User: What surface of the target does the binder cover, and what are the starting sequences?

Expert: It covers a patch of strands and loops, along with the helix and tail that end the chain of the bacterial UPF0235 protein A2W26_06695.

Target: MCVGVRVSPSSSRVEVRGPYGERLKVALSAPPEDNRANHQLEEVLAEWLDVGREQVGVQAGHASRDKVVAFTGIDQAELRTRLERLLRERQERTGAR

Starting binder, an 80-residue minibinder: SNLINGIENLIIDLDGDFDEVTDEELETYLKWNGYSKEEIKIMIEFVKELQKKGIKVYEKFKKDPELAKKSFKEFLKKLQ

The two are predicted to dock like this:
């Protein structure tokens, strides 16, 4: 399963910020150069979605804020459920309507 | 109202994306946050006006939420 991600690098916070068009918006503290944001993105998505690090990889957009992240070894419906939970938890923390 | 306070949150969430954010991206974000179709239209128009003013004005609003809210209230008064 692939997930489109819009990255905000060099942020003071590391967090999911919500859906962004057909993509997921993610803030990262790592700077954009030399794959550091890509490595951090893979690490935090693995942690947030409770999958192994080897199950997550930036597939496209290595030098772009618009990335495609591939997830392997997890059922597609289960991954969607975990993504929805992650977004709901972020929504609750921000005091959204 | 939630609309006035929502502008503060939106400005914070645009960090890093302000110059590039599209109407579609704004619509999905605001819909996820529970704003009505009419509220979304108003908030998107405000962001578009802010983009015309430039990154320096946006950065001021990030640092001063009360200034951002005041500017949005003035924007609302201009809408008929």
């Amino acid at each position: 399963m692939c997930v489109g991600v819009r990255v905000s690098p060099s942020s003071s916070r590391v967090e999911v910020r919500g859906p962004y068009g057909e993509r997921l918006k993610v803030a990262l503290s790592a700077p954009p150069e030399d794959n550091r944001a890509n490595h951090q993105l893979e690490e935090v998505l693995a942690e947030w979605l409770d999958v192994g690090r080897e199950q997550v990889g930036v597939q496209a957009g290595h030098a772009s804020r618009d990335k495609v992240v591939a997830f392997t070894g997890i059922d597609q419906a289960e991954l969607r459920t975990r993504l929805e939970r992650l977004l709901r938890e972020r929504q609750e923390r921000t005091g959204a309507r | 109202s939630n609309l006035i306070n929502g502008i503060e949150n939106l400005i914070i969430d645009l960090d890093g994306d302000f110059d590039e954010v599209t109407d579609e991206e704004l619509e999905t974000y605001l819909k996820w946050n529970g704003y009505s179709k009419e509220e979304i239209k108003i908030m998107i128009e405000f962001v578009k006006e802010l983009q015309k003013k430039g990154i320096k004005v946006y950065e001021k609003f990030k640092k001063d939420p009360e200034l951002a809210k005041k500017s949005f209230k003035e924007f609302l008064k201009k809408l008929q």

Every structure and binding effect here is a computed judgment of a modelled interface, not a measurement.

User: I can only afford variants that improve binding. Does the binder qualify with N to H at position 9 and G to N at position 16?

Expert: It qualifies; predicted binding goes up. H9 grazes target T94, as N9 does. In the binder's loop, N16 keeps glycine's backbone hydrogen bond to target R65 and adds packing against S8. Neither swap can take sole credit, and both enter the parent sequence, the best design so far.

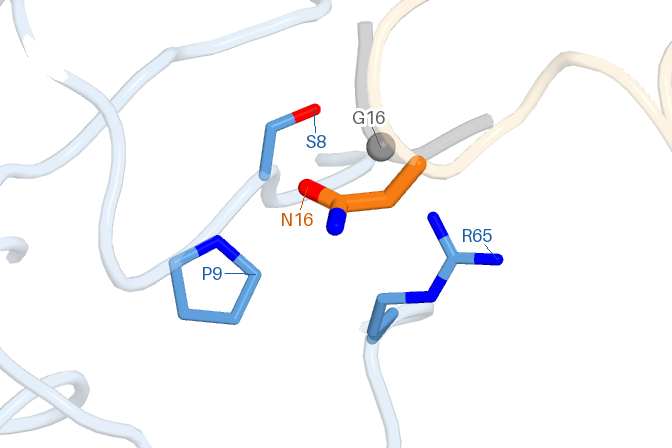
G to N at position 16 near target S8, P9 and R65, with the old side chain gray, the new one orange and the target blue. Throughout, dashed lines are the polar contacts of just the one model drawn; only those that persist from model to model count as bonds in the text.

User: Which way does binding move with W to K at position 32 and Y to R at position 35?

Expert: Sharply downward, by prediction. W32, on the binder's second helix, lies against target R17, G18, P19, L87, R90 and Q91, while Y35 touches A96. The variant has no reliable placement. Positive charges probably replace these rings poorly near target arginines, though the swaps' effects cannot be separated.

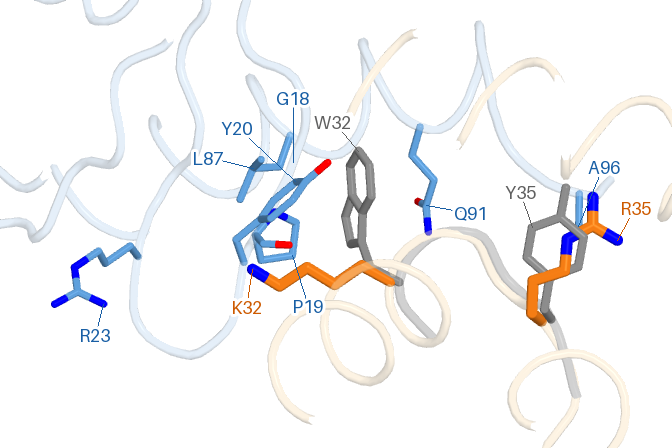
W to K at position 32 and Y to R at position 35, overlaid on the earlier pose near target P19, L87, Q91 and A96.

User: Would N to I at position 16 with G to K at position 34 bind better or worse than the parent sequence?

Expert: Worse, in the model. I16 lacks the contacts with target S8 and R65 and only brushes Y20. Binder K34 skims Q91, where glycine skims A96. The lost loop contacts may matter, but either swap could be responsible.

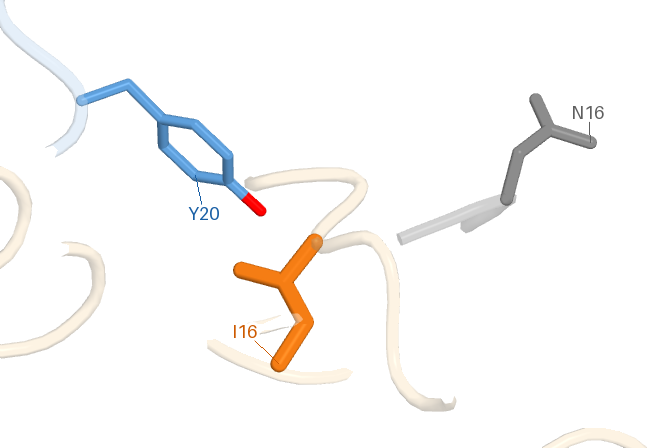
N to I at position 16 near target Y20, with the old binder overlaid on the new pose.

User: Explain what D to E at position 13 does to binding.

Expert: It is predicted to impair it. D13, on the binder's first helix, forms salt bridges with target R17 and R90 and backbone hydrogen bonds to R17 and K25, while sitting near the like-charged E15. Glutamate retains only the K25 bond, so keeping the charge does not preserve the contacts.

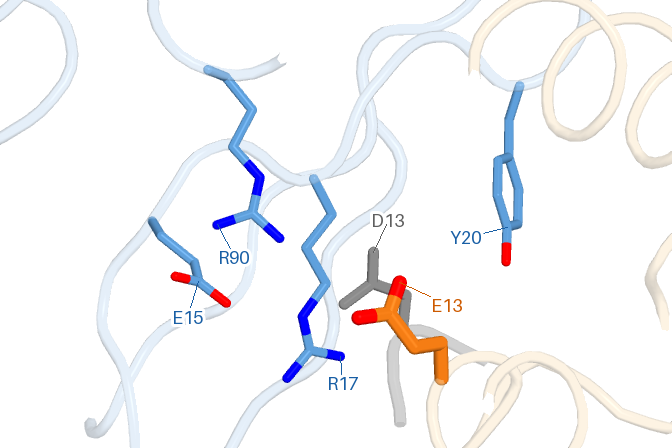
D to E at position 13 near target E15, R17, Y20 and R90.

User: Does D to F at position 15 do anything to binding?

Expert: Yes, it weakens predicted binding. The binder's loop residue D15 pairs with target R17. Phenylalanine cannot form that salt bridge and finds no lasting contact to replace it.

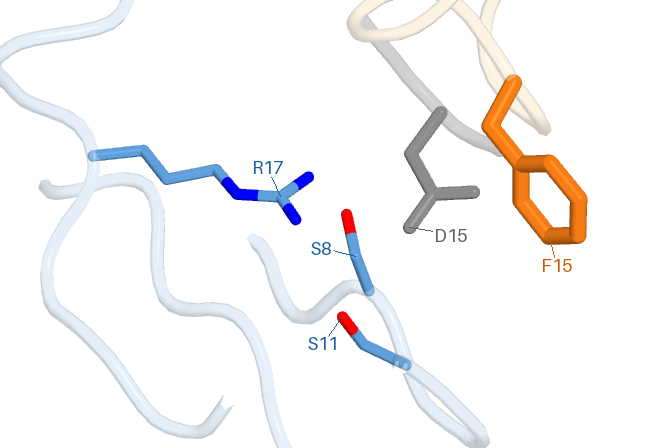
D to F at position 15 near target S8, S11 and R17.

User: If I only pay for improvements, does W to L at position 32 qualify?

Expert: It doesn't; predicted binding falls steeply, leaving no dependable pose. Leucine is hydrophobic too, but probably too small to span target P19, L87 and their neighbours as tryptophan does. This swap alone shows how much the model relies on W32.

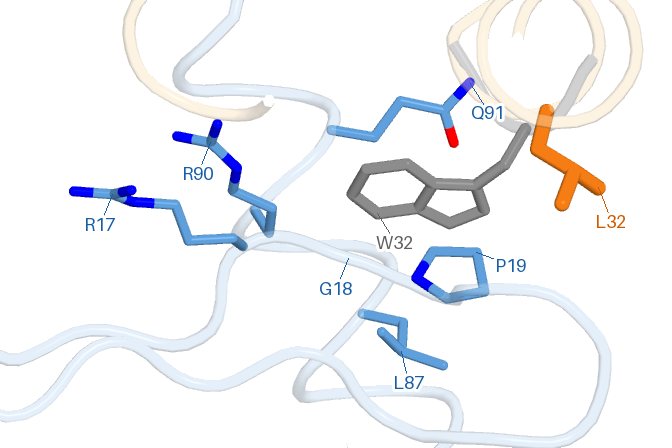
W to L at position 32 near target P19, L87, R90 and Q91.

User: In which direction does D to W at position 13 shift binding?

Expert: Strongly upward, by prediction. Tryptophan gives up aspartate's salt bridges but packs against target R17, Y20 and K25, keeps the backbone bond to K25 and removes the negative charge beside E15. A broad ring resting on tyrosine and the long stems of arginine and lysine seems to suit this spot better than either acid. W13 joins the parent sequence.

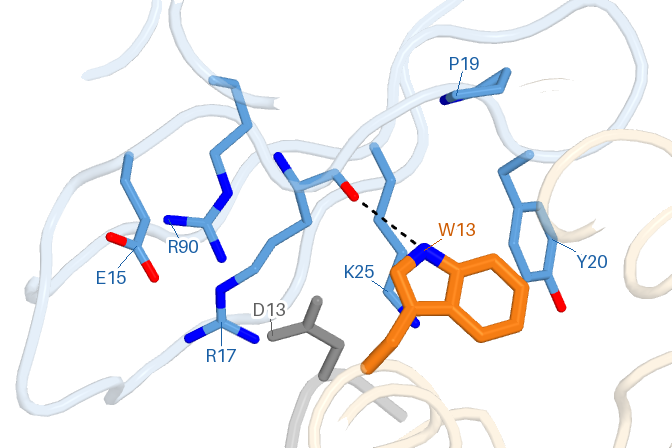
D to W at position 13 near target E15, R17, Y20 and K25.

User: Is D to E at position 17 better or worse than the parent sequence?

Expert: Far worse, as modelled. Both acids at this loop position form salt bridges with target R6, K25 and R65 and pack against R6 and Y20, so their own contacts don't explain the drop. Binder L14 loses its backbone bond to K25 and T28 its packing against G21, suggesting that the extra length shifts the fit.

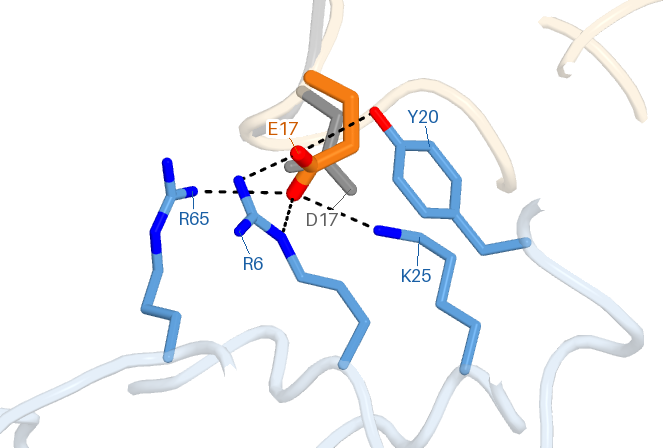
D to E at position 17 near target R6, Y20, K25 and R65.

User: What does V to M at position 21 do?

Expert: It lowers expected binding. Both side chains rest against target Y20 from the binder's loop. Binder D15 trades a hydrogen bond to S8 for packing, but the contacts give no clear cause.

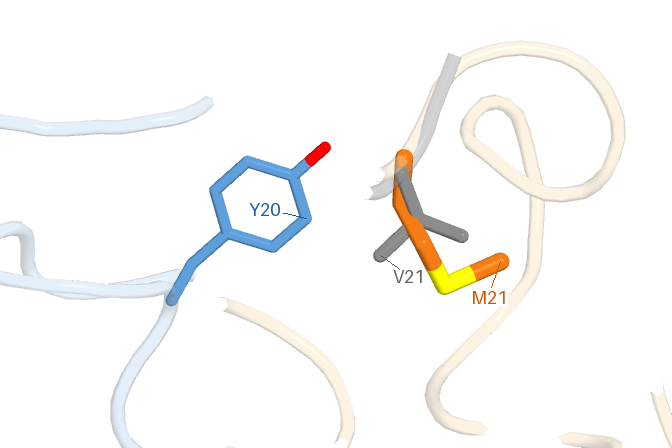
V to M at position 21 beside target Y20.

User: Does D to I at position 17 have any effect?

Expert: Yes, it greatly weakens predicted binding. Isoleucine packs against target R6, Y20 and K25 but forfeits the salt bridges to R6, K25 and R65. Given the glutamate result, this positive cluster appears to need both aspartate's charge and its short reach.

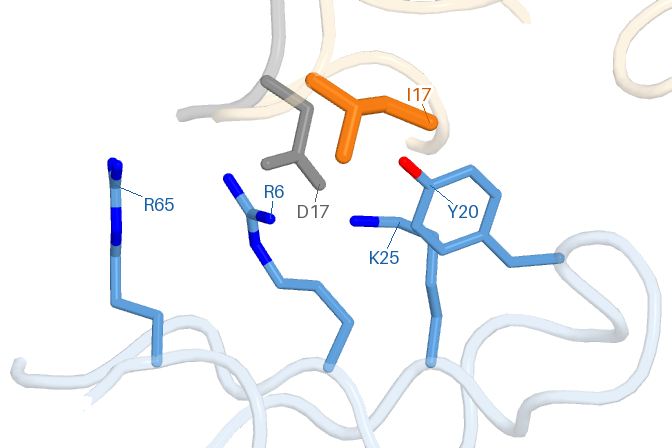
D to I at position 17 near target R6, Y20, K25 and R65.

User: My budget covers only gains. Does Y to E at position 29 qualify?

Expert: No; predicted binding drops sharply, and the binder has no trustworthy placement. Y29 only grazes target R17 and P19, too little to explain this. Its ring may support the binder's own fold from the second helix.

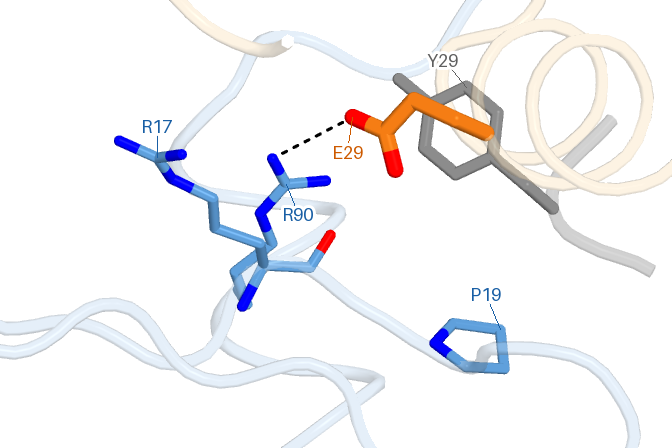
Y to E at position 29 near target R17, P19 and R90.

User: Which way does E to I at position 27 take binding?

Expert: Upward; predicted binding improves. Neither residue keeps steady contact with the target, so the effect is probably indirect, through the binder's second helix. Elsewhere, binder I12 gains packing against target R17, and E20 a salt bridge with R65. I27 enters the parent sequence.

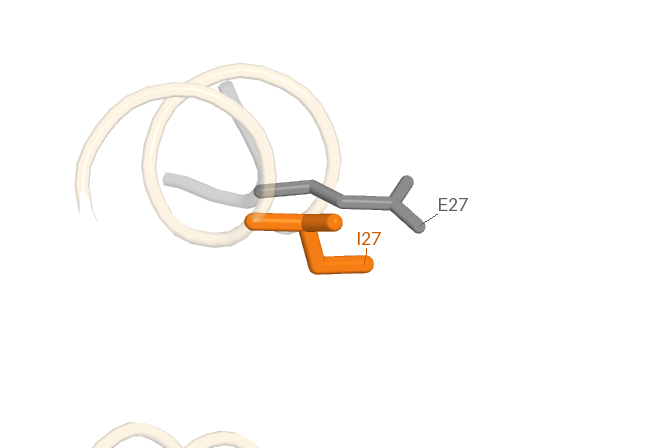
E to I at position 27, with no target residue near enough to draw.

User: Would V to F at position 21 bind better or worse than the parent sequence?

Expert: Much worse, by prediction. Both residues only brush target Y20, and binder N16 loses its packing against S8. The cause is unclear, though methionine's result also suggests that the loop has little room for anything larger than valine.

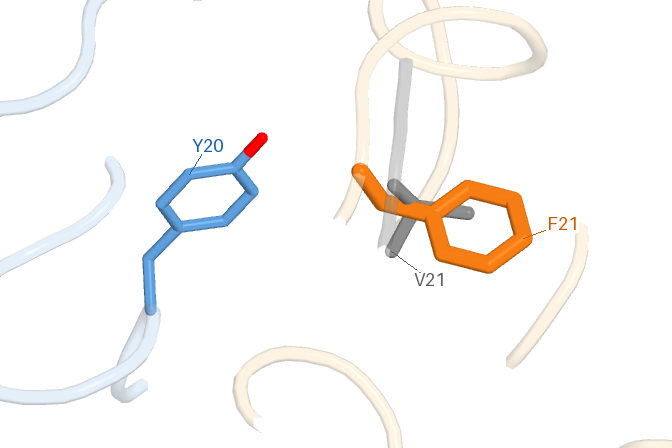
V to F at position 21 beside target Y20.

User: Explain the effect of N to M at position 33.

Expert: Predicted binding is about unchanged. Binder N33 hydrogen-bonds to target T94, G95 and A96. Methionine loses these bonds but packs against T94 and A96, which may compensate. The parent sequence keeps N33.

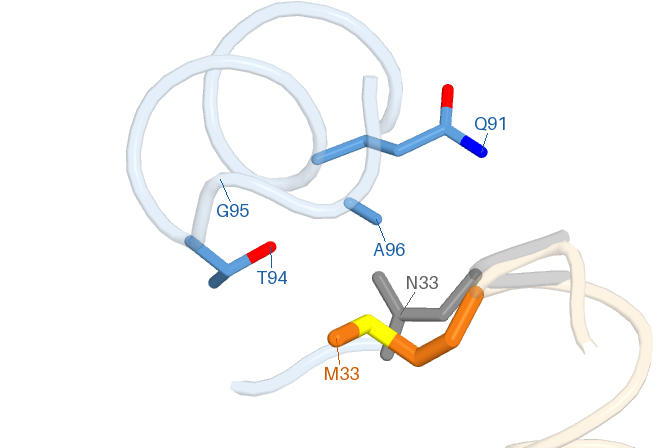
N to M at position 33 near target T94, G95 and A96.

User: Does N to W at position 2 change binding at all?

Expert: Yes, it weakens it in the model. N2, at the start of the binder's first helix, hydrogen-bonds to the backbone of target A96. Tryptophan packs against A96 and R97 without that bond, and binder N33 loses contacts with T94 and G95. The bulk may displace the target's tail.

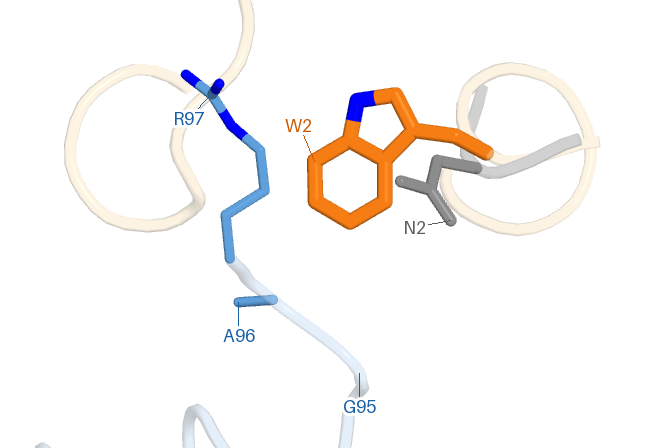
N to W at position 2 near target G95, A96 and R97.

User: Counting only improvements, do I to N at position 12 and D to E at position 17 qualify together?

Expert: They don't; predicted binding goes far down. Binder I12 packs against target R17 and bonds to it through the backbone, whereas N12 only grazes it. E17 keeps the salt bridges, but binder L14 again loses its bond to K25. The position 17 swap is very costly alone in the earlier variant, so N12's share is unknown.

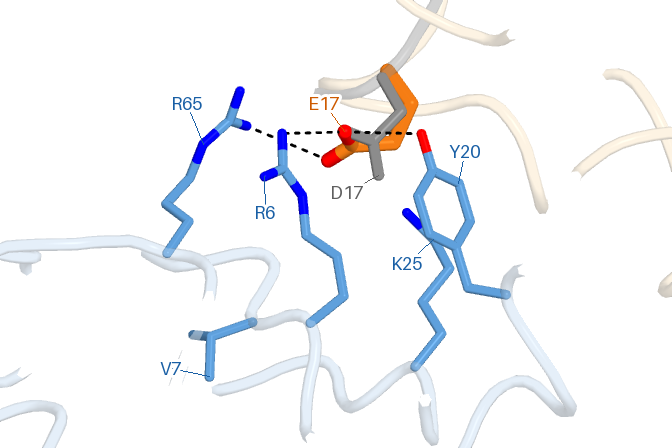
D to E at position 17 near target R6, Y20, K25 and R65.

User: Which design comes out best, and what does this target want?

Expert: The best carries H9, W13, N16 and I27. It is predicted to bind far better than the start, with a confidently modelled interface.

Final binder: SNLINGIEHLIIWLDNDFDEVTDEELITYLKWNGYSKEEIKIMIEFVKELQKKGIKVYEKFKKDPELAKKSFKEFLKKLQ

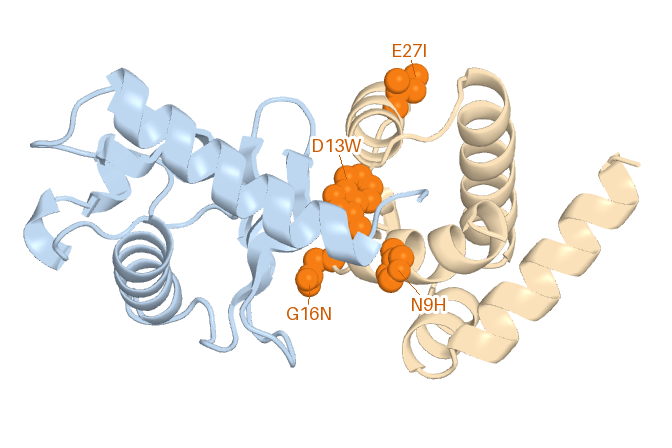
The final complex, with the target pale blue, the binder pale orange and side chains that differ from the start as orange spheres.

The predictions favor two tryptophans on the binder: W13 against target R17, Y20 and K25, and W32 across G18, P19, L87, R90 and Q91. They favor short acids in the loop, with D17 facing target R6, K25 and R65, and D15 facing R17. Binder N16 meets S8, though its benefit is never isolated from that of H9.

Around this core, they favor keeping binder Y29, a compact V21, a small polar N2 and isoleucine at position 27, while position 33 tolerates methionine. They disfavor shrinking W32, lengthening or neutralizing D17, an acid at position 13 or 29, and added bulk at positions 2, 15 and 21.